User: The target is a Myb/SANT-like DNA-binding domain-containing protein from Pleurodeles waltl: MARVSGERAPAFTSEELERLVDGVLPQYRLIYGTPEQQVSANQKKGIWRAIAKDERTLGVYDRRSTHCRKRWEDLRRWARKTAEAQLGMASQ
The starting nanobody is: QLQLVESGGGLVQAGGSMRLSCAASGTIRNYVVGWHRQAPGKQRELVAKIDIFDTDRDDSVKGRFTISRDNTKNTVYLQMNSLKVEDTAVYYCAAVSLTSGFKLYWGQGTQVTVSS

Folding the sequences together gives this model.
Amino acid sequence: MARVSGERAPAFTSEELERLVDGVLPQYRLIYGTPEQQVSANQKKGIWRAIAKDERTLGVYDRRSTHCRKRWEDLRRWARKTAEAQLGMASQ
Amino acid sequence: QLQLVESGGGLVQAGGSMRLSCAASGTIRNYVVGWHRQAPGKQRELVAKIDIFDTDRDDSVKGRFTISRDNTKNTVYLQMNSLKVEDTAVYYCAAVSLTSGFKLYWGQGTQVTVSS
Repeated sequence: MARVSGERAPAFTSEELERLVDGVLPQYRLIYGTPEQQVSANQKKGIWRAIAKDERTLGVYDRRSTHCRKRWEDLRRWARKTAEAQLGMASQ
Repeated sequence: QLQLVESGGGLVQAGGSMRLSCAASGTIRNYVVGWHRQAPGKQRELVAKIDIFDTDRDDSVKGRFTISRDNTKNTVYLQMNSLKVEDTAVYYCAAVSLTSGFKLYWGQGTQVTVSS
């Protein structure tokens, strides 16, 4: 069984996170770039659907586009702050 | 376990430039990487960092140092320009995994000596 049923989806595994980063970074400018670089809202939805389809090939969980987008947004916010704190603590 | 090896240090005249490299033993695109330095008798300090999304730099060196990455070579660079004697230090790269529990890895360091 590749999927886990429940009220809340399980946390992304390290393998899933690596796949997520690999899927988003080549598309980063199309989603988050300048207005001239960005694609339409429908095209962005298509990008996220493709990322989710690729995640599901790992057989871990039925990741949908909203799972992937939300996890990426959390990764942007928290990973940056957490990594900065760890790097800053190592300085002293 | 990720291994980091710094290179490119050495002796340079004040006003000169130098590029340091930090070669990783594995894929680093999932890492935030920082360059730190430690001058004799001083605490180690962060001088530049780069995340997987954007470039972010420590303003302590006022734009003289630029960090960049090449994920195809698993290497991070520190371009140091307009070097001053006070930049003399051992330079270390450090990497924090974003996908494996935020574990911190250190290189062994490379000496940079700026002579007047």
How does it sit?

Expert: It lies across the target's helices. Binder F53 nestles among target Y28, W72, L75 and R76, while CDR3 spans from target S14 to L87. Binder D51, D54 and D56 pair with target R80. Numbering is sequential along each chain. All structures and binding changes here are computed, not measured.

User: Binder R29 pairs with target D22, and binder L98 touches target A79. Does R29->K + L98->I make the nanobody less sticky?

Expert: No, it is predicted to become stickier, and this mutant becomes the working design. K29 keeps the salt bridge, while I98 adds target L75. Better hydrophobic packing may help, but neither change is tested alone.

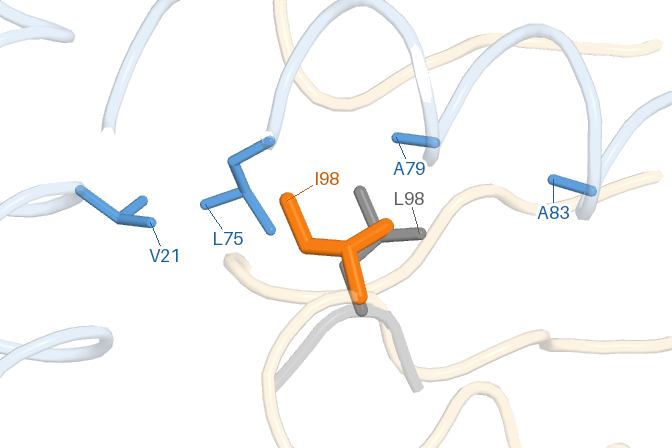
L98->I, old side chain gray and new orange, with target V21, L75, A79 and A83 in blue. The close-ups each come from a single predicted structure, whose polar contacts are dashed; a bond that most other predictions lack is treated as absent in the text.

User: In CDR2, T55 grazes target Y28. Does T55->I improve or spoil binding?

Expert: Neither, in the model, so T55 stays. Isoleucine rests against Y28 without evident benefit.

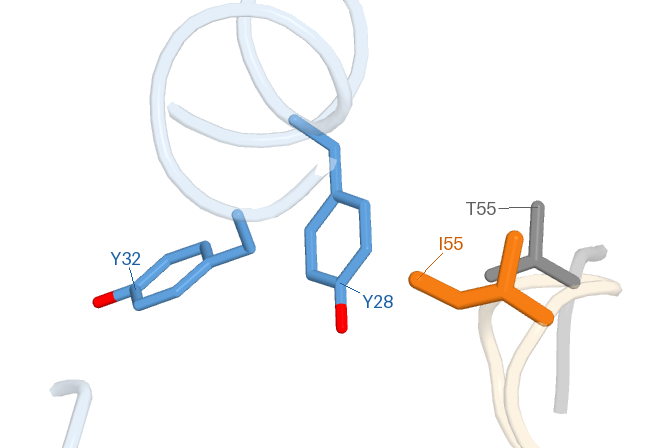
T55->I beside target Y28 and Y32.

User: CDR3's S100 has no lasting contact. Comment on whether S100->R favours binding.

Expert: It favours predicted binding and is kept. Arginine meets target S14 and forms a salt bridge with target E18, so positive charge probably suits this acidic patch.

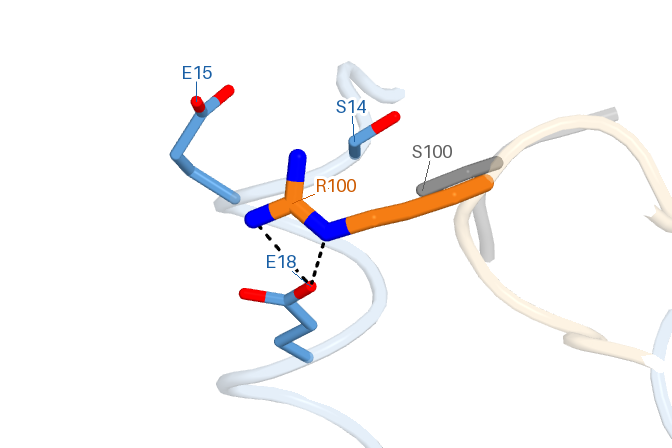
S100->R beside target S14, E15 and E18.

User: CDR3's F102 touches target W78, A79 and T82, with a backbone hydrogen bond to Q86. Predict the consequence of F102->I.

Expert: Probably weaker engagement, so it is dropped. Isoleucine touches target W78, T82 and Q86 but loses the hydrogen bond, perhaps because its branching constrains the backbone.

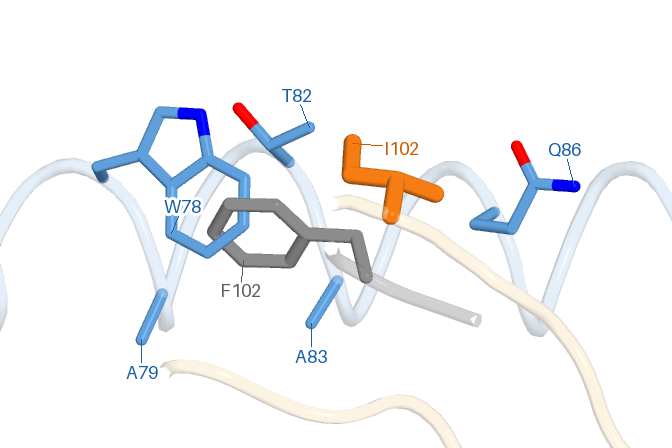
F102->I beside target W78, A79, T82, A83 and Q86.

User: CDR2's I52 leans on target W72. Would you expect I52->E to destabilise the complex?

Expert: Yes, it is predicted to be greatly destabilised, so I52 stays. The mutant cannot be placed reliably. Burying a charge on this largely hydrophobic surface may be the cost.

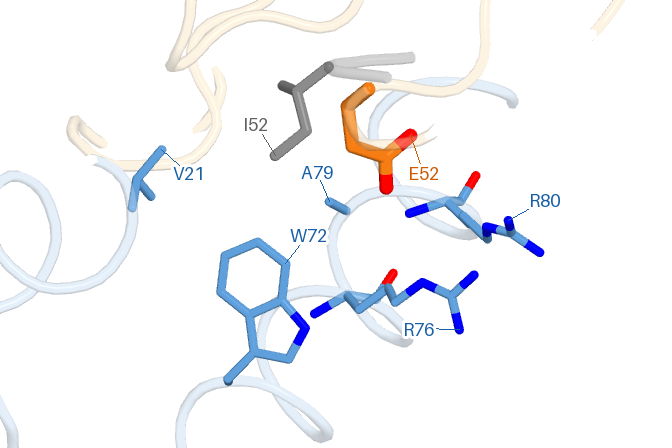
I52->E with target V21, W72, R76, A79 and R80.

User: CDR1's N30 brushes target E18 and V21. Is the N30->E mutant less sticky?

Expert: Yes, less sticky as modelled, and it is discarded. Glutamate reaches target V21 but sits near target D22. Repulsion plausibly outweighs gains elsewhere, including a salt bridge from binder D51 to target R80.

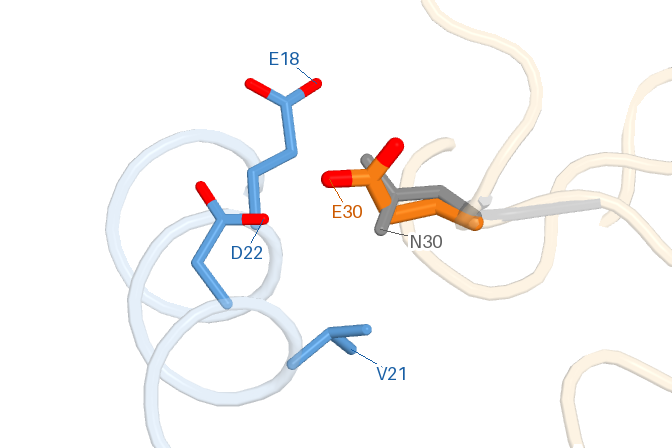
N30->E beside target E18, V21 and D22.

User: Binder R100 touches target S14 and pairs with E18. Does R100->L tend to improve or spoil binding?

Expert: It tends to spoil predicted binding, so R100 remains. Leucine hardly reaches either residue, supporting the idea that the salt bridge matters.

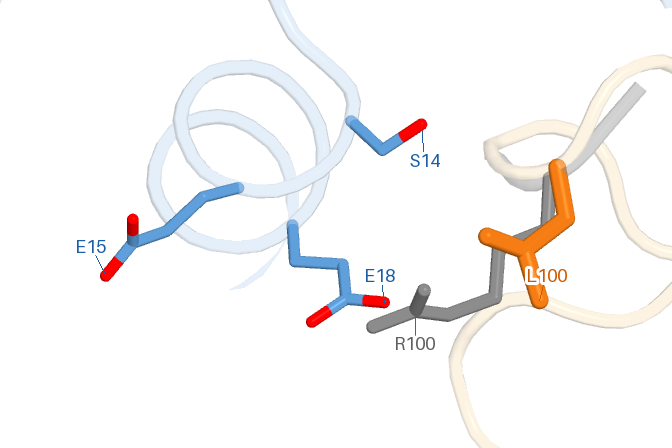
R100->L beside target S14, E15 and E18.

User: G34 in CDR1 and A94 in CDR3 both skim target L87. Does G34->R + A94->R favour or disfavour binding?

Expert: It strongly disfavours computed binding, and neither change is kept. No trustworthy arrangement emerges. Long, charged side chains may not fit these small sites, though either change could be responsible.

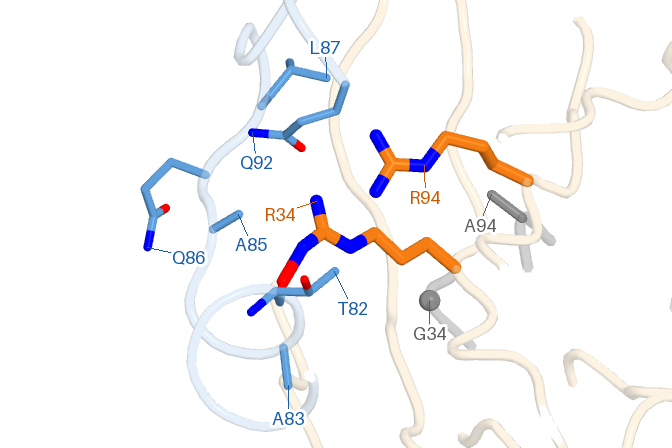
G34->R + A94->R with target T82, A83, A85, Q86, L87 and Q92.

User: Binder N30 still only grazes target E18 and V21. What does N30->Y mean for engagement?

Expert: Much stronger engagement is predicted, and Y30 joins the working design. Tyrosine lies against target E18, V21 and D22 and hydrogen-bonds to D22. Its broad, uncharged ring and polar tip likely suit this mixed surface. Other contacts also rearrange, with binder T99 gaining a hydrogen bond to target E18.

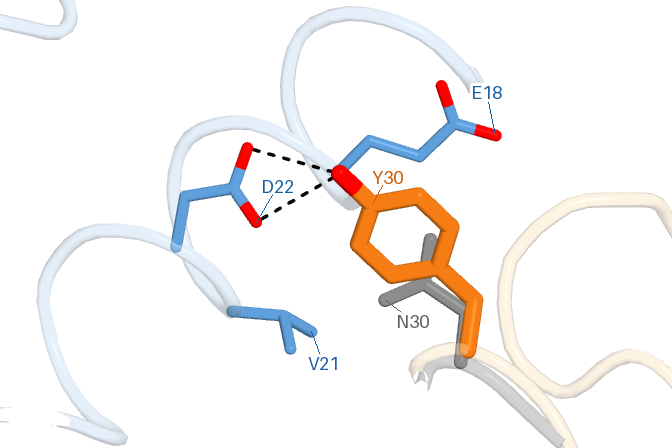
N30->Y beside target E18, V21 and D22.

User: CDR2's K49 now rests on target L87. Would K49->S destabilise the complex?

Expert: No, predicted stability stays about the same, and K49 is retained. Serine nearly loses L87, but new framework contacts with target S91 may compensate.

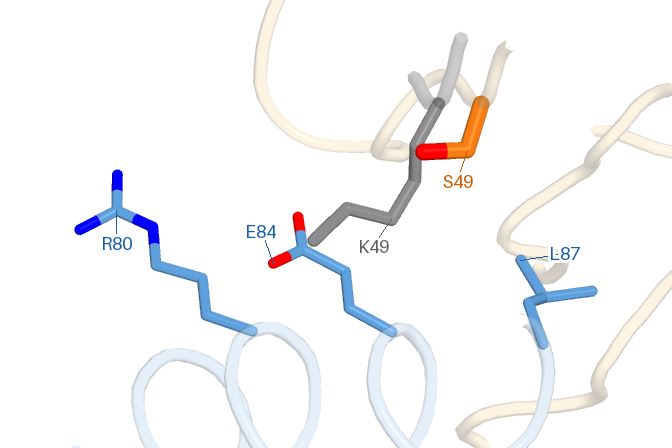
K49->S beside target R80, E84 and L87.

User: Binder I52 now touches target V21, and CDR3's V96 touches target Q86 and L87. Does I52->D + V96->Y reduce stickiness?

Expert: Yes, sharply in the prediction, so both are dropped. D52 only skims target L25 and Y28. Y96 meets target W78, T82, A83 and Q86, while binder F102 loses target A79 and T82. Lost hydrophobic contact, crowding or both could be responsible.

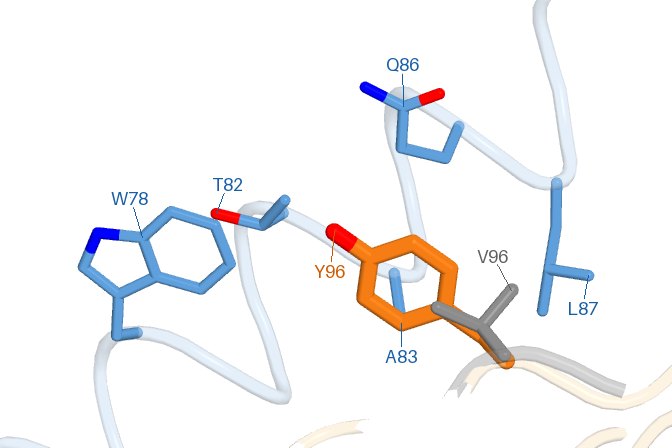
V96->Y beside target W78, T82, A83, Q86 and L87.

User: Binder F102 currently lies against target W78, A79 and T82. Does F102->G improve or spoil binding?

Expert: It improves modelled binding and is carried forward. Glycine gives up the ring's packing, and some contacts elsewhere disappear, but the backbone hydrogen bond to target Q86 returns. Backbone fit may matter more here than bulk.

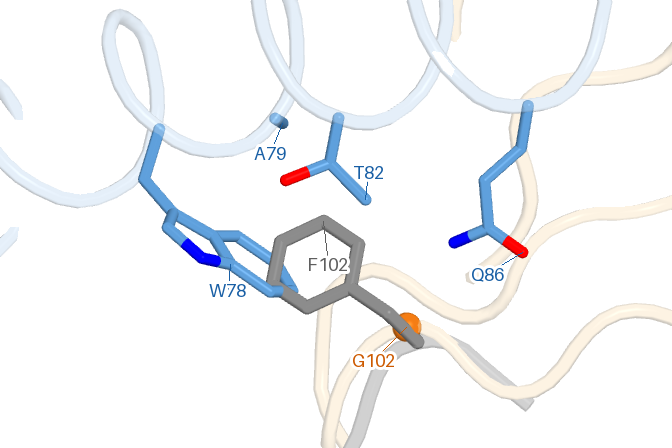
F102->G beside target W78, A79, T82 and Q86.

User: CDR2's D54 now lacks a consistent partner. Comment on whether D54->A favours binding.

Expert: It is predicted neither to favour nor to disfavour it, so D54 stays. Alanine finds no partner either, which probably explains the indifference.

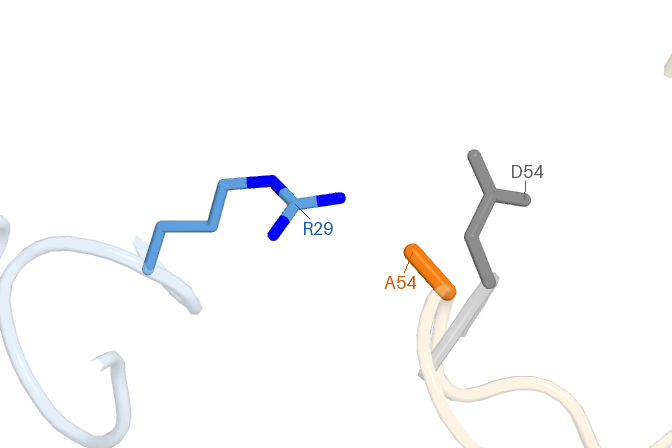
D54->A with the target's R29.

User: CDR3's T99 touches target L17 and E18, with a backbone hydrogen bond to S14. Predict the effect of T99->Y.

Expert: Far weaker engagement is expected, so it is set aside. Tyrosine touches and hydrogen-bonds to target E18, but loses S14 and L17 as the nanobody shifts. The ring may be too large for this spot.

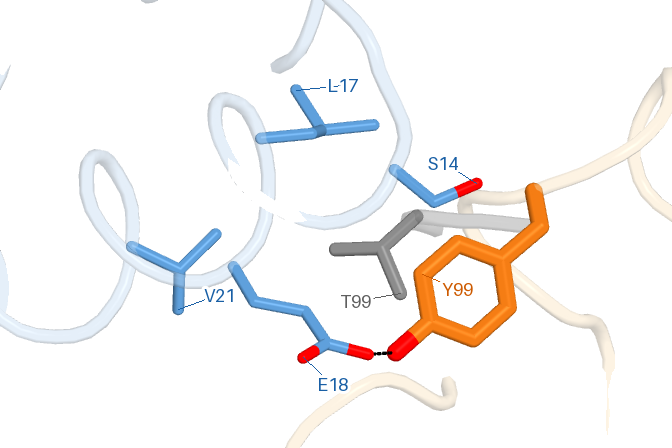
T99->Y beside target S14, L17, E18 and V21.

User: Starting from those same threonine contacts, would T99->I destabilise the complex?

Expert: Yes, destabilisation is predicted, and T99 remains. Isoleucine keeps target L17 and E18 but loses the bond to S14, which binder R100 also stops touching. Threonine probably lets the loop sit closer.

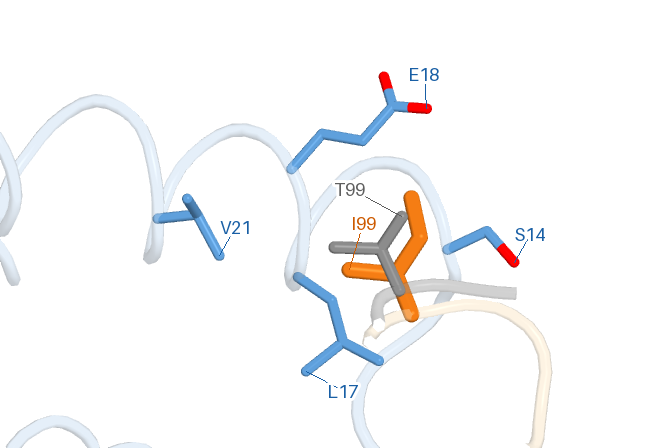
T99->I beside target S14, L17, E18 and V21.

User: CDR1's V32 contacts target A83 and L87. Is the binder less sticky with V32->M?

Expert: No, about equally sticky by prediction, so V32 stays. Methionine covers target A79, T82 and A83, while binder D56 loses its salt bridge to target R80. Gains and losses seem to cancel.

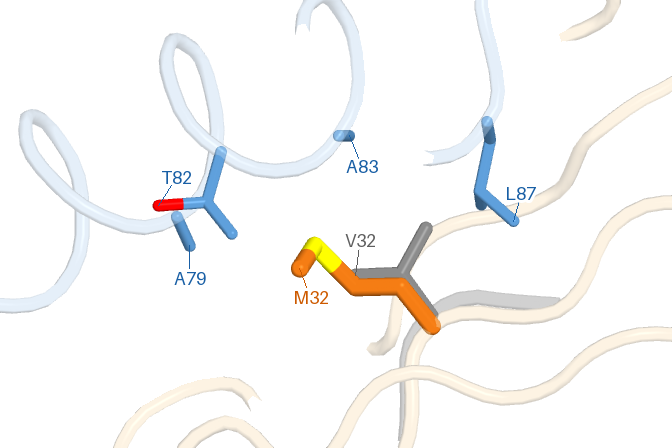
V32->M beside target A79, T82, A83 and L87.

User: Binder I52 sits against target V21. Does I52->F improve or spoil binding?

Expert: It seems to do neither in the model, so I52 is retained. Phenylalanine instead meets target W72, R76 and A79, suggesting room for another hydrophobic shape.

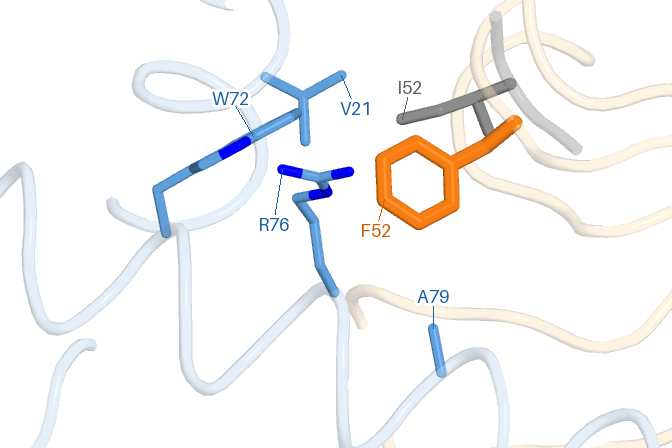
I52->F beside target V21, W72, R76 and A79.

User: Which design comes out best?

Expert: The one carrying R29->K + N30->Y + L98->I + S100->R + F102->G. It is predicted to bind far better than the start, with a confidently modelled interface.
Its sequence is: QLQLVESGGGLVQAGGSMRLSCAASGTIKYYVVGWHRQAPGKQRELVAKIDIFDTDRDDSVKGRFTISRDNTKNTVYLQMNSLKVEDTAVYYCAAVSITRGGKLYWGQGTQVTVSS

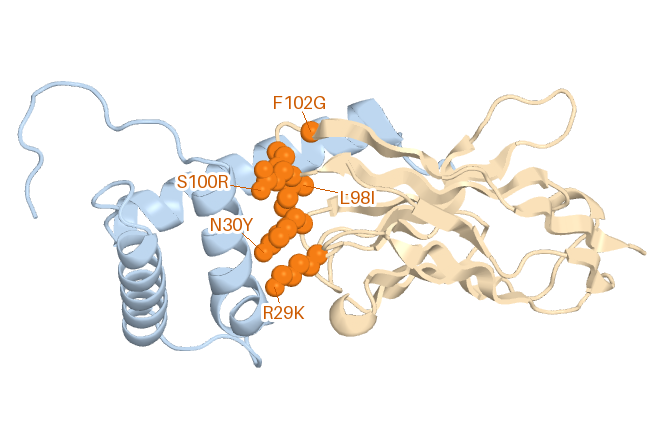
The final complex, target pale blue and binder pale orange, with changed side chains as orange spheres.

User: What does this target want from a binder?

Expert: Along the target's acidic helix, the predictions favour positive charges at binder 29 and 100, facing target D22 and E18, and tyrosine at binder 30. They favour threonine at 99 and glycine at 102, apparently to preserve backbone hydrogen bonds to target S14 and Q86. Hydrophobic binder residues 32, 52, 53, 96 and 98 cover the target's surface around V21, W72, A79 and L87, although binder F53 is never varied.

On the binder, the predictions disfavour acids at 30 or 52, leucine at 100, larger residues at 99, isoleucine at 102, and arginines together at 34 and 94. Extra packing alone does not reliably improve predicted binding.